# Antibody substitutions against a PqqD family peptide modification chaperone

The target is a PqqD family peptide modification chaperone, or possibly one domain of it: MMKNDRNVLEMIPVRNEKILWEVKEDKVLLTINRDRTFDRLMNKLFKTPLKTTVELEEFGSFVWQKCDGTNTIGDLSNLLEENFGEKAHPVLERLLIYMKSLRENNFIHLK

The starting binder is an antibody Fv, numbered sequentially along each chain: VH: EVKLLESGPGLVAPSESLSITCTISGFSLTDYIISWIRQPPGKGLEWLGVINHKGNTVFNSLFKSRLSITRDNSKSQVFLEMDSLQTDDTAMYYCAKINDAGNMEYWGQGTSVTVSS VL: EIVMTQSPKFMSTSIGDRVNITCKATQNVGNSLTWYQQKPGQSPQALIFLASLPATGVPARFTGSGSGTDFTLTINNVKSEDLADYFCLQGGGDELTFGSGTKLEIK

Folding the sequences together gives this model.
């Protein structure tokens, strides 16, 4: 995609404001509107509008809440280490995979 | 916690009918949509059909003529019935709660059905 | 009917390896694809849903990619507990269709 010297740790993830979310029992629940073109059976079976609730696990819930435009990926790595200790290891590998997944699903953007 | 449990006859003679009950606990009766799946021994998964909270059903077109899915909300139960069983209907039968992403997020442990003389 | 073709049917791998399992759909299903793991003697469990979102508790070494007709499940750093059958499920059509399945064996 890009060939530049920008360190990924200096990038700042920002939540997509169109994604509704709430915290329930210390876990983040996302509400995602679905494209009805590719969900014919589910659209028939469920109420309209077609929405999917995604529960983020403990690690992802913590990360999501910190994607408010004030933390670099490096900051998030440090915060995860501070909050979870060894339970977060390997911190950077997990974090980068998670950031890629959220970005590919348009749940966040990197600035 | 969401739990599903299948209960069926175990052994069925050829040409007879199968009836399996899925008993559900741990979620609102108005929110559950239940899918039926089977797995012949050593083979892959076959989707059979689905029923929503209002009783609307959709069946796999290959099995449609032999299947019936019904529900009893007062008992938190969903029923699968299949007619005219043959030996190739031998399989593990599962019920699962399907969400609006099309993900079968909670599965029962399955019940084994053998079709044999 | 949307047919899901899984490849490979069988795979033998070593601990620490990277494994790719693919599903191809005969029609565009958007991102309405779920990957399941079925360990011996167990019911299937979801790994990845909506093509790329990990289910609760799924290790980071499992990732999903693709959209439309071509989908890949990747297992990085395979572990002995990954011995299982893997299959995809499309939810984009008028009926649900499972892929044919992939048996993963550990050398």

The site includes the target's helical Leu41, Met42 and Leu45, its loop residues Phe38 and Phe46, a strand around Thr52 and another helix bearing Asn105. All structures and effects described here are computational predictions, judged at the interface rather than measured. Each design is compared with the working design, the best so far.

## Heavy-chain D100S

Asp100 in CDR-H3 packs against target Phe46 and Leu50 and hydrogen-bonds with Arg34 and Lys51. With serine, the modelled interface improves, and this becomes the working design. Ser100 contacts and hydrogen-bonds to target Thr52. A small, neutral side chain probably suits this partly hydrophobic spot better than a carboxylate.

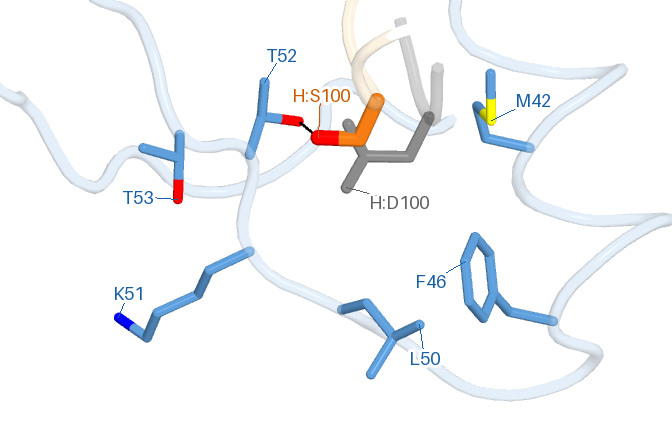
Heavy-chain D100S near target Phe46, Leu50, Lys51 and Thr52, with the old side chain gray, the new one orange and target residues blue. Throughout, dashed lines are the polar contacts of just the one model drawn; the discussion ignores those that don't recur across predictions.

## Light-chain G92S

Gly92 in CDR-L3 only brushes target residues Thr37 to Arg40. Serine leaves the modelled interface about as good and is not kept. It packs on target Phe38 and forms a backbone hydrogen bond with Arg40, but light-chain Ser32 loses its bond to Phe38, perhaps cancelling the gain.

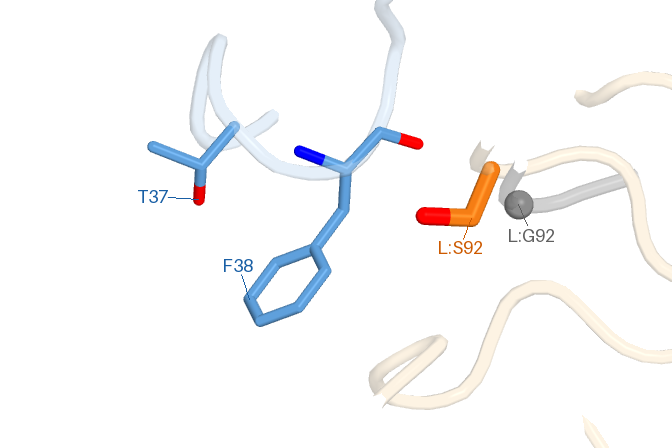
Light-chain G92S beside target Thr37 and Phe38.

## Light-chain G30F and T56L

Gly30 in CDR-L1 grazes target Phe38, while Thr56 in CDR-L2 grazes target Lys27, Glu55 and Glu57. The design is less likely to bind, by the model, and is dropped. Phe30 meets target Phe38 as light-chain Asn28 loses that contact, and Leu56 rests against target Glu57. Leucine may suit its charged neighbours poorly, but either substitution could be responsible.

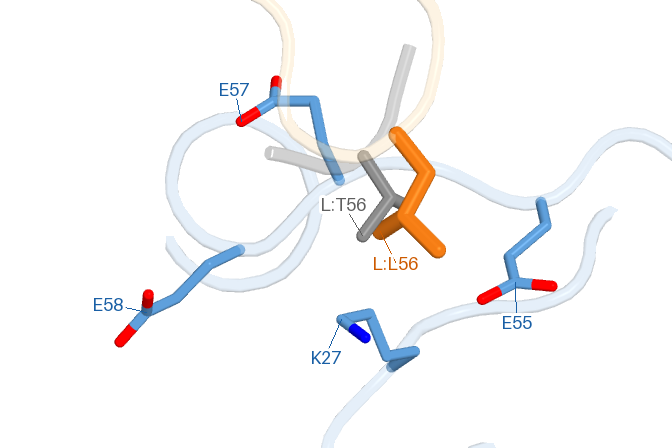
Light-chain T56L with target Lys27, Glu55, Glu57 and Glu58.

## Light-chain G92K

Gly92, at the edge of the target's Thr37 to Arg40 stretch, now becomes lysine. The modelled interface deteriorates, so glycine stays. Lys92 packs on target Phe38 and bonds to its backbone, while light-chain Asn28 and Ser32 both lose hold of that residue. The long side chain seems to displace more than serine does.

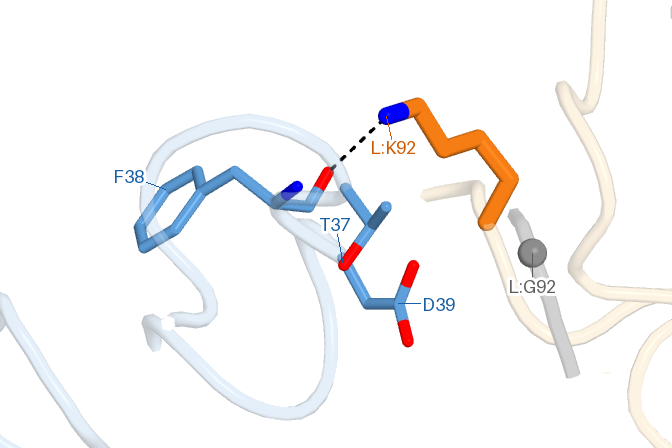
Light-chain G92K beside target Thr37, Phe38 and Asp39.

## Heavy-chain I33F and light-chain N31R

Ile33 in CDR-H1 touches target Phe46, and Asn31 in CDR-L1 hydrogen-bonds to target Asn105. By the model, binding is about as likely as before, and neither substitution is kept. Phe33 reaches target Met42 and Leu45 as well, and Arg31 adds a salt bridge to target Glu104. Heavy-chain Asn52 loses contact with target Phe46, so gains and losses may balance.

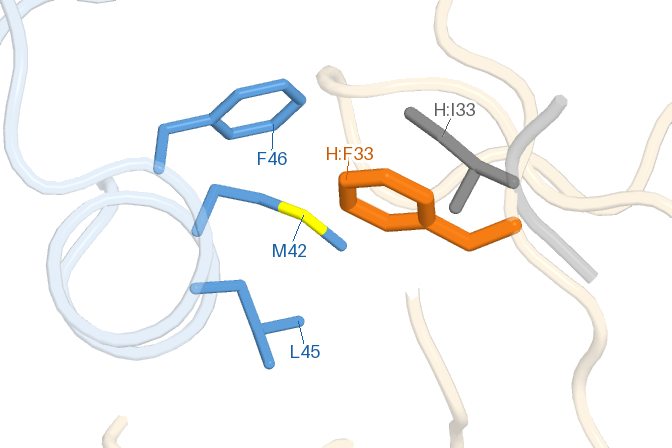
Heavy-chain I33F against target Met42, Leu45 and Phe46.

## Light-chain L96R

Leu96 in CDR-L3 lies against target Leu41. Arginine makes little difference to the modelled interface, and leucine stays. Arg96 keeps that packing and forms a salt bridge with target Asp39, which may only repay the cost of shielding its charge from water.

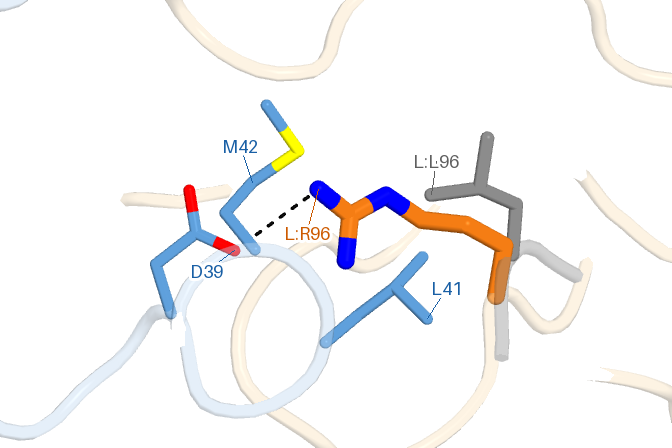
Light-chain L96R with target Asp39, Leu41 and Met42.

## Heavy-chain I33L and light-chain S32N

Ile33 contacts target Phe46, and Ser32 in CDR-L1 hydrogen-bonds to the backbone of target Phe38. This pair is more likely to bind, by the model, and both enter the working design. Leu33 spans target Met42, Leu45 and Phe46, while Asn32 preserves the backbone bond. Wider hydrophobic packing could help, but Phe33 makes the same contacts in a design that gains nothing, and neither substitution is tested alone.

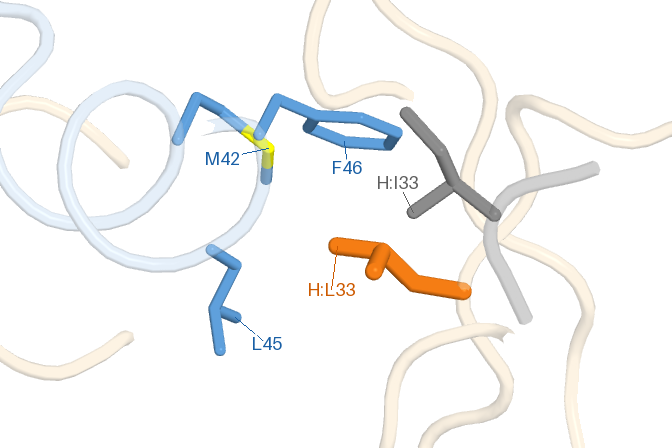
Heavy-chain I33L against target Met42, Leu45 and Phe46.

## Heavy-chain A101K

Ala101 in CDR-H3 lightly touches the target strand from Thr52 to Val54. With lysine, the modelled interface deteriorates sharply, and alanine stays. No reliable binding arrangement emerges, so the cause is uncertain; a long, charged side chain may not fit against the strand.

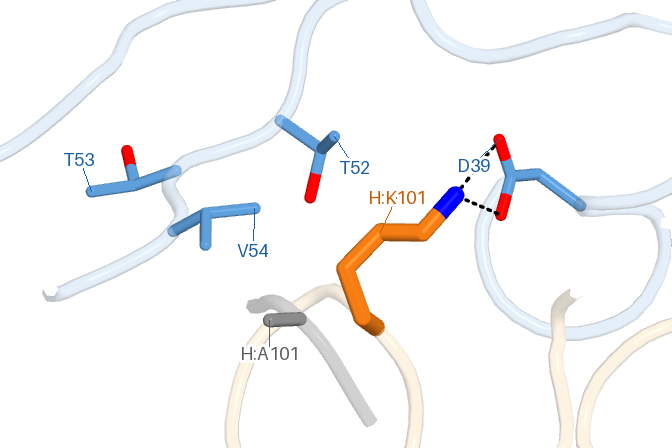
Heavy-chain A101K near target Asp39, Thr52, Thr53 and Val54.

## Light-chain D94R

Asp94 in CDR-L3 forms a salt bridge with target Arg40. Reversing its charge makes the design less likely to bind, by the model, and the substitution is dropped. Arg94 hardly contacts target Arg40 or Leu41, plausibly because nearby positive charges repel it.

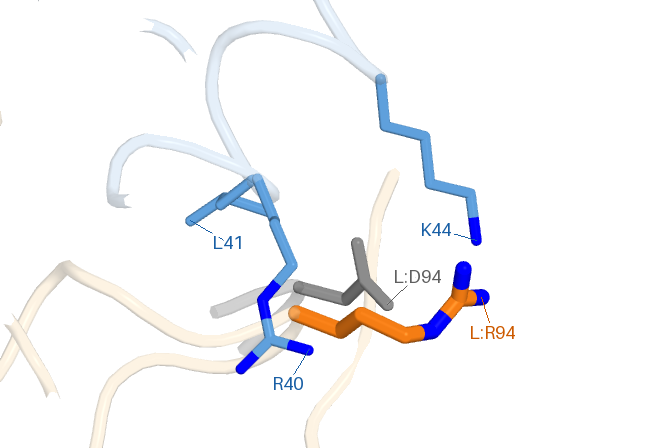
Light-chain D94R with target Arg40, Leu41 and Lys44.

## Light-chain P54N

Pro54 in CDR-L2 rests on target Glu57 and Tyr98. Asparagine makes binding far less likely, by the model, so proline remains. Asn54 finds no lasting partner, and light-chain Ser52 shifts its hydrogen bond from target Ser101 to Asn105. The proline ring probably supplies both packing and loop rigidity.

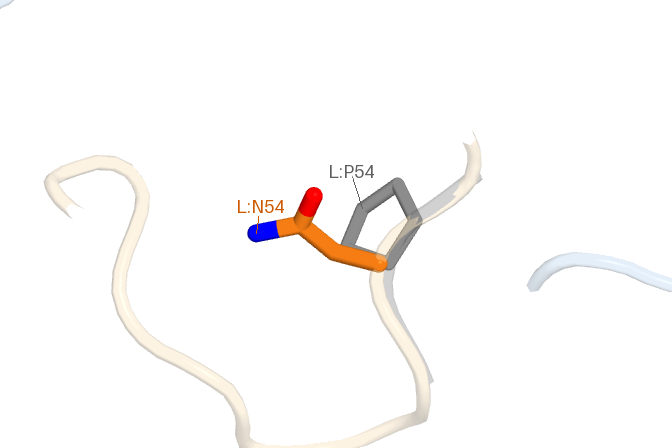
Light-chain P54N, with the old binder laid onto the new pose and no target residue close enough to draw.

## Heavy-chain I98F and light-chain G93F

Ile98 in CDR-H3 skims target Met42, and Gly93 in CDR-L3 shares a backbone hydrogen bond with target Leu41. The modelled interface deteriorates, and both substitutions are discarded. Phe98 packs on target Leu41, while Phe93 keeps the backbone bond and leans on target Arg40. These contacts do not explain the decline, though either ring might strain its loop.

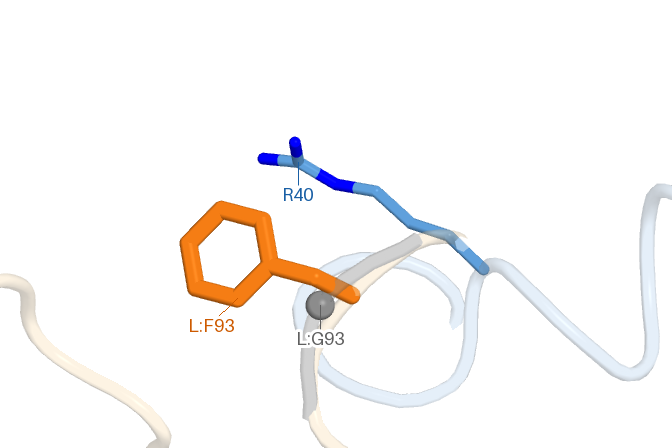
Light-chain G93F beside target Arg40.

## Light-chain N31R

Asn31, hydrogen-bonded to target Asn105, now becomes arginine on its own. The modelled interface improves, and Arg31 joins the working design. It keeps the hydrogen bond, packs along target Glu104 and Asn105, and forms a salt bridge with Glu104, the likely source of the gain. Its earlier pairing with heavy-chain Phe33 may have masked this benefit, although the background also differs.

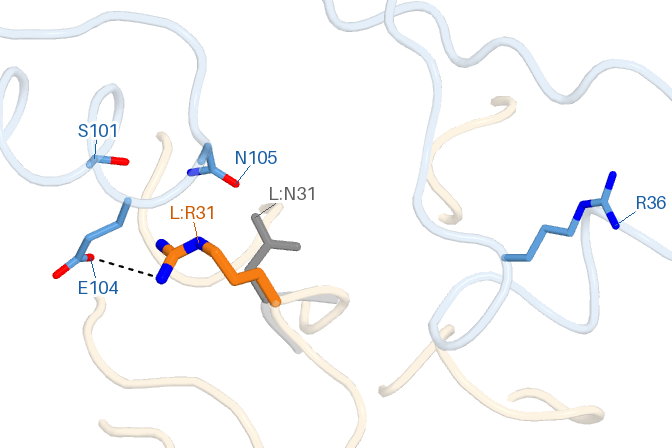
Light-chain N31R with target Arg36, Ser101, Glu104 and Asn105.

## Light-chain F49D

Phe49, a framework residue just before CDR-L2, packs against target Val54. The aspartate design is much less likely to bind, by the model, and is set aside. Its placement on the target is too uncertain to read contacts from. Replacing a hydrophobic ring with an acid near target Glu55 is a plausible cause.

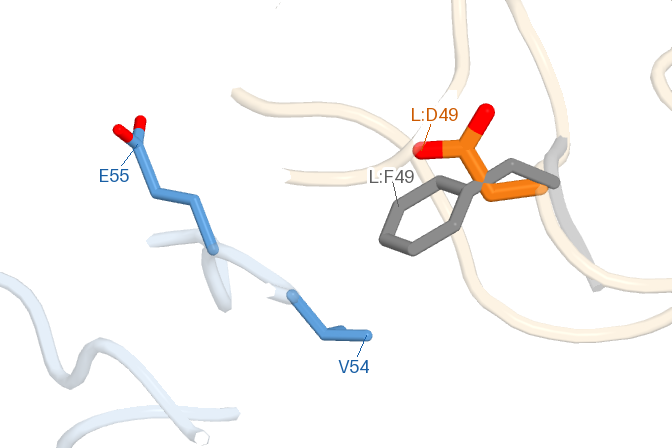
Light-chain F49D, laid onto the earlier design's pose, near target Val54 and Glu55.

## Light-chain S52R

Ser52 in CDR-L2 hydrogen-bonds to target Ser101. With arginine, the modelled interface deteriorates markedly, so serine stays. Arg52 bonds to the backbone of target Glu104 and packs on Asn105, while light-chain Arg31 loses its salt bridge and Pro54 loses contact with target Glu57. The two arginines appear to compete for one patch.

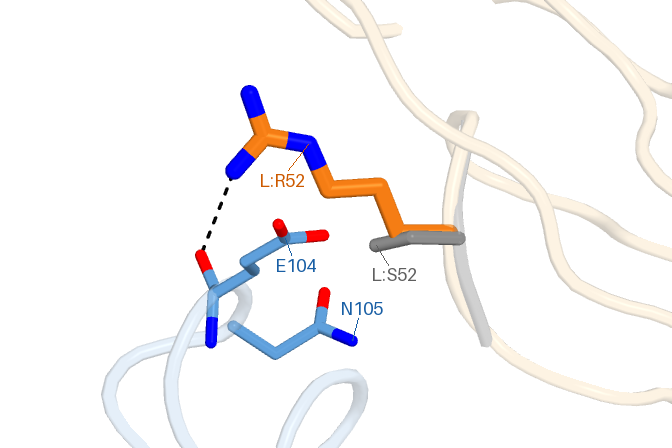
Light-chain S52R beside target Glu104 and Asn105, with the old binder laid onto the new pose.

## Light-chain D94G

Asp94 now packs on target Arg40 and Lys44, still forming its salt bridge with Arg40. Glycine leaves the modelled interface essentially level and is not kept. The Gly94 backbone hydrogen-bonds to target Lys44, perhaps compensating. The salt bridge thus looks dispensable, suggesting that arginine's trouble here comes from its charge or bulk.

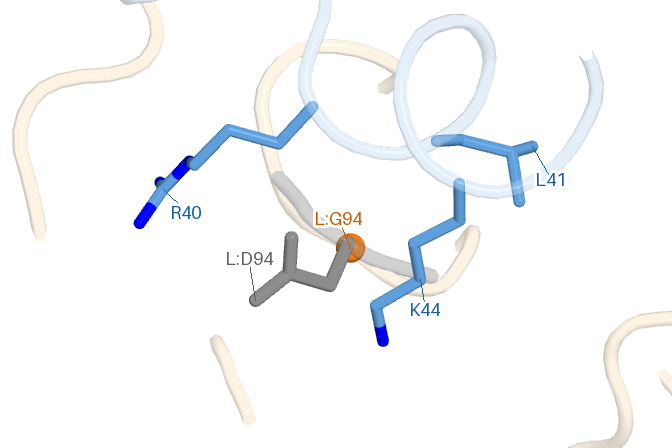
Light-chain D94G with target Arg40, Leu41 and Lys44.

## Light-chain A55M

Ala55 in CDR-L2 makes only glancing contact with target Glu57. Methionine makes the design more likely to bind, by the model, and is kept. Met55 has the same marginal contact, so the contacts do not explain the gain.

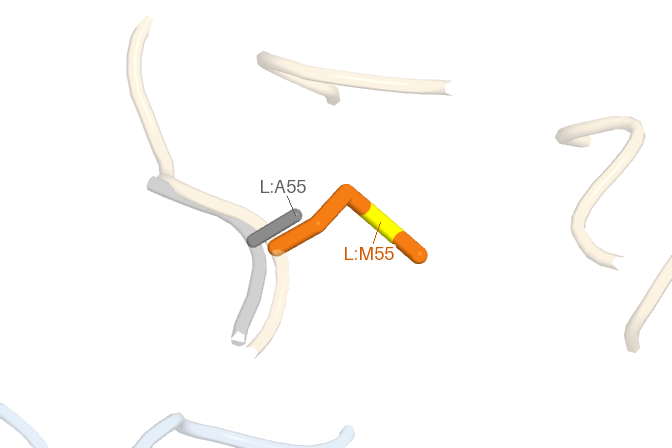
Light-chain A55M, with no target residue close enough to draw.

## The resulting design

The best design carries heavy-chain I33L and D100S with light-chain N31R, S32N and A55M. Its interface is confidently predicted, and by the model it is far more likely to bind than the starting antibody.

Its sequence is: VH: EVKLLESGPGLVAPSESLSITCTISGFSLTDYLISWIRQPPGKGLEWLGVINHKGNTVFNSLFKSRLSITRDNSKSQVFLEMDSLQTDDTAMYYCAKINSAGNMEYWGQGTSVTVSS VL: EIVMTQSPKFMSTSIGDRVNITCKATQNVGRNLTWYQQKPGQSPQALIFLASLPMTGVPARFTGSGSGTDFTLTINNVKSEDLADYFCLQGGGDELTFGSGTKLEIK

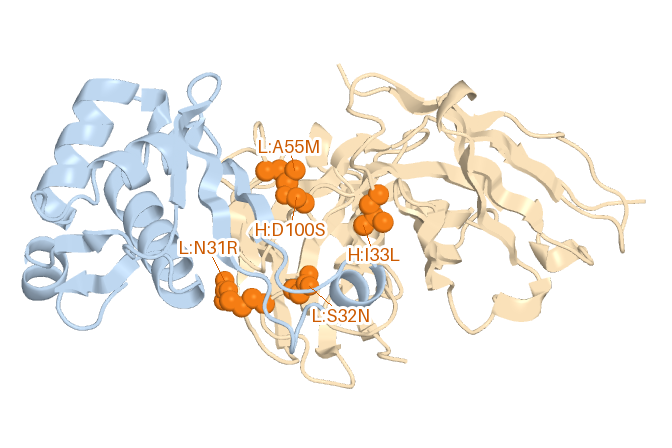
The whole final complex, with the target pale blue, the binder pale orange and side chains that differ from the start as orange spheres.

## What this target wants from a binder

The predictions favor hydrophobic cover for target Leu41, Met42 and Leu45, supplied by heavy-chain Leu33, Trp47, Val50 and Val58 and light-chain Leu96. Light-chain Phe49 against target Val54 and Pro54 against target Tyr98 look especially worth preserving.

They favor small side chains at heavy-chain Ser100 and Ala101, along the target strand, and at light-chain Ser52, facing target Ser101. Light-chain Gly92 and Gly93 grip the backbone of target Arg40 and Leu41 without side chains, and light-chain Asn32 bonds to target Phe38 and Asp39. Light-chain Met55 is preferred for unclear reasons.

Charge is favored selectively. Arginine at light-chain 31 suits target Glu104, whereas light-chain 94 accepts aspartate or glycine. The predictions argue against arginine at light-chain 52 or 94, lysine at light-chain 92 or heavy-chain 101, aspartate at light-chain 49 and asparagine at light-chain 54. None of the designs that add a phenylalanine improves, though each also carries a second substitution.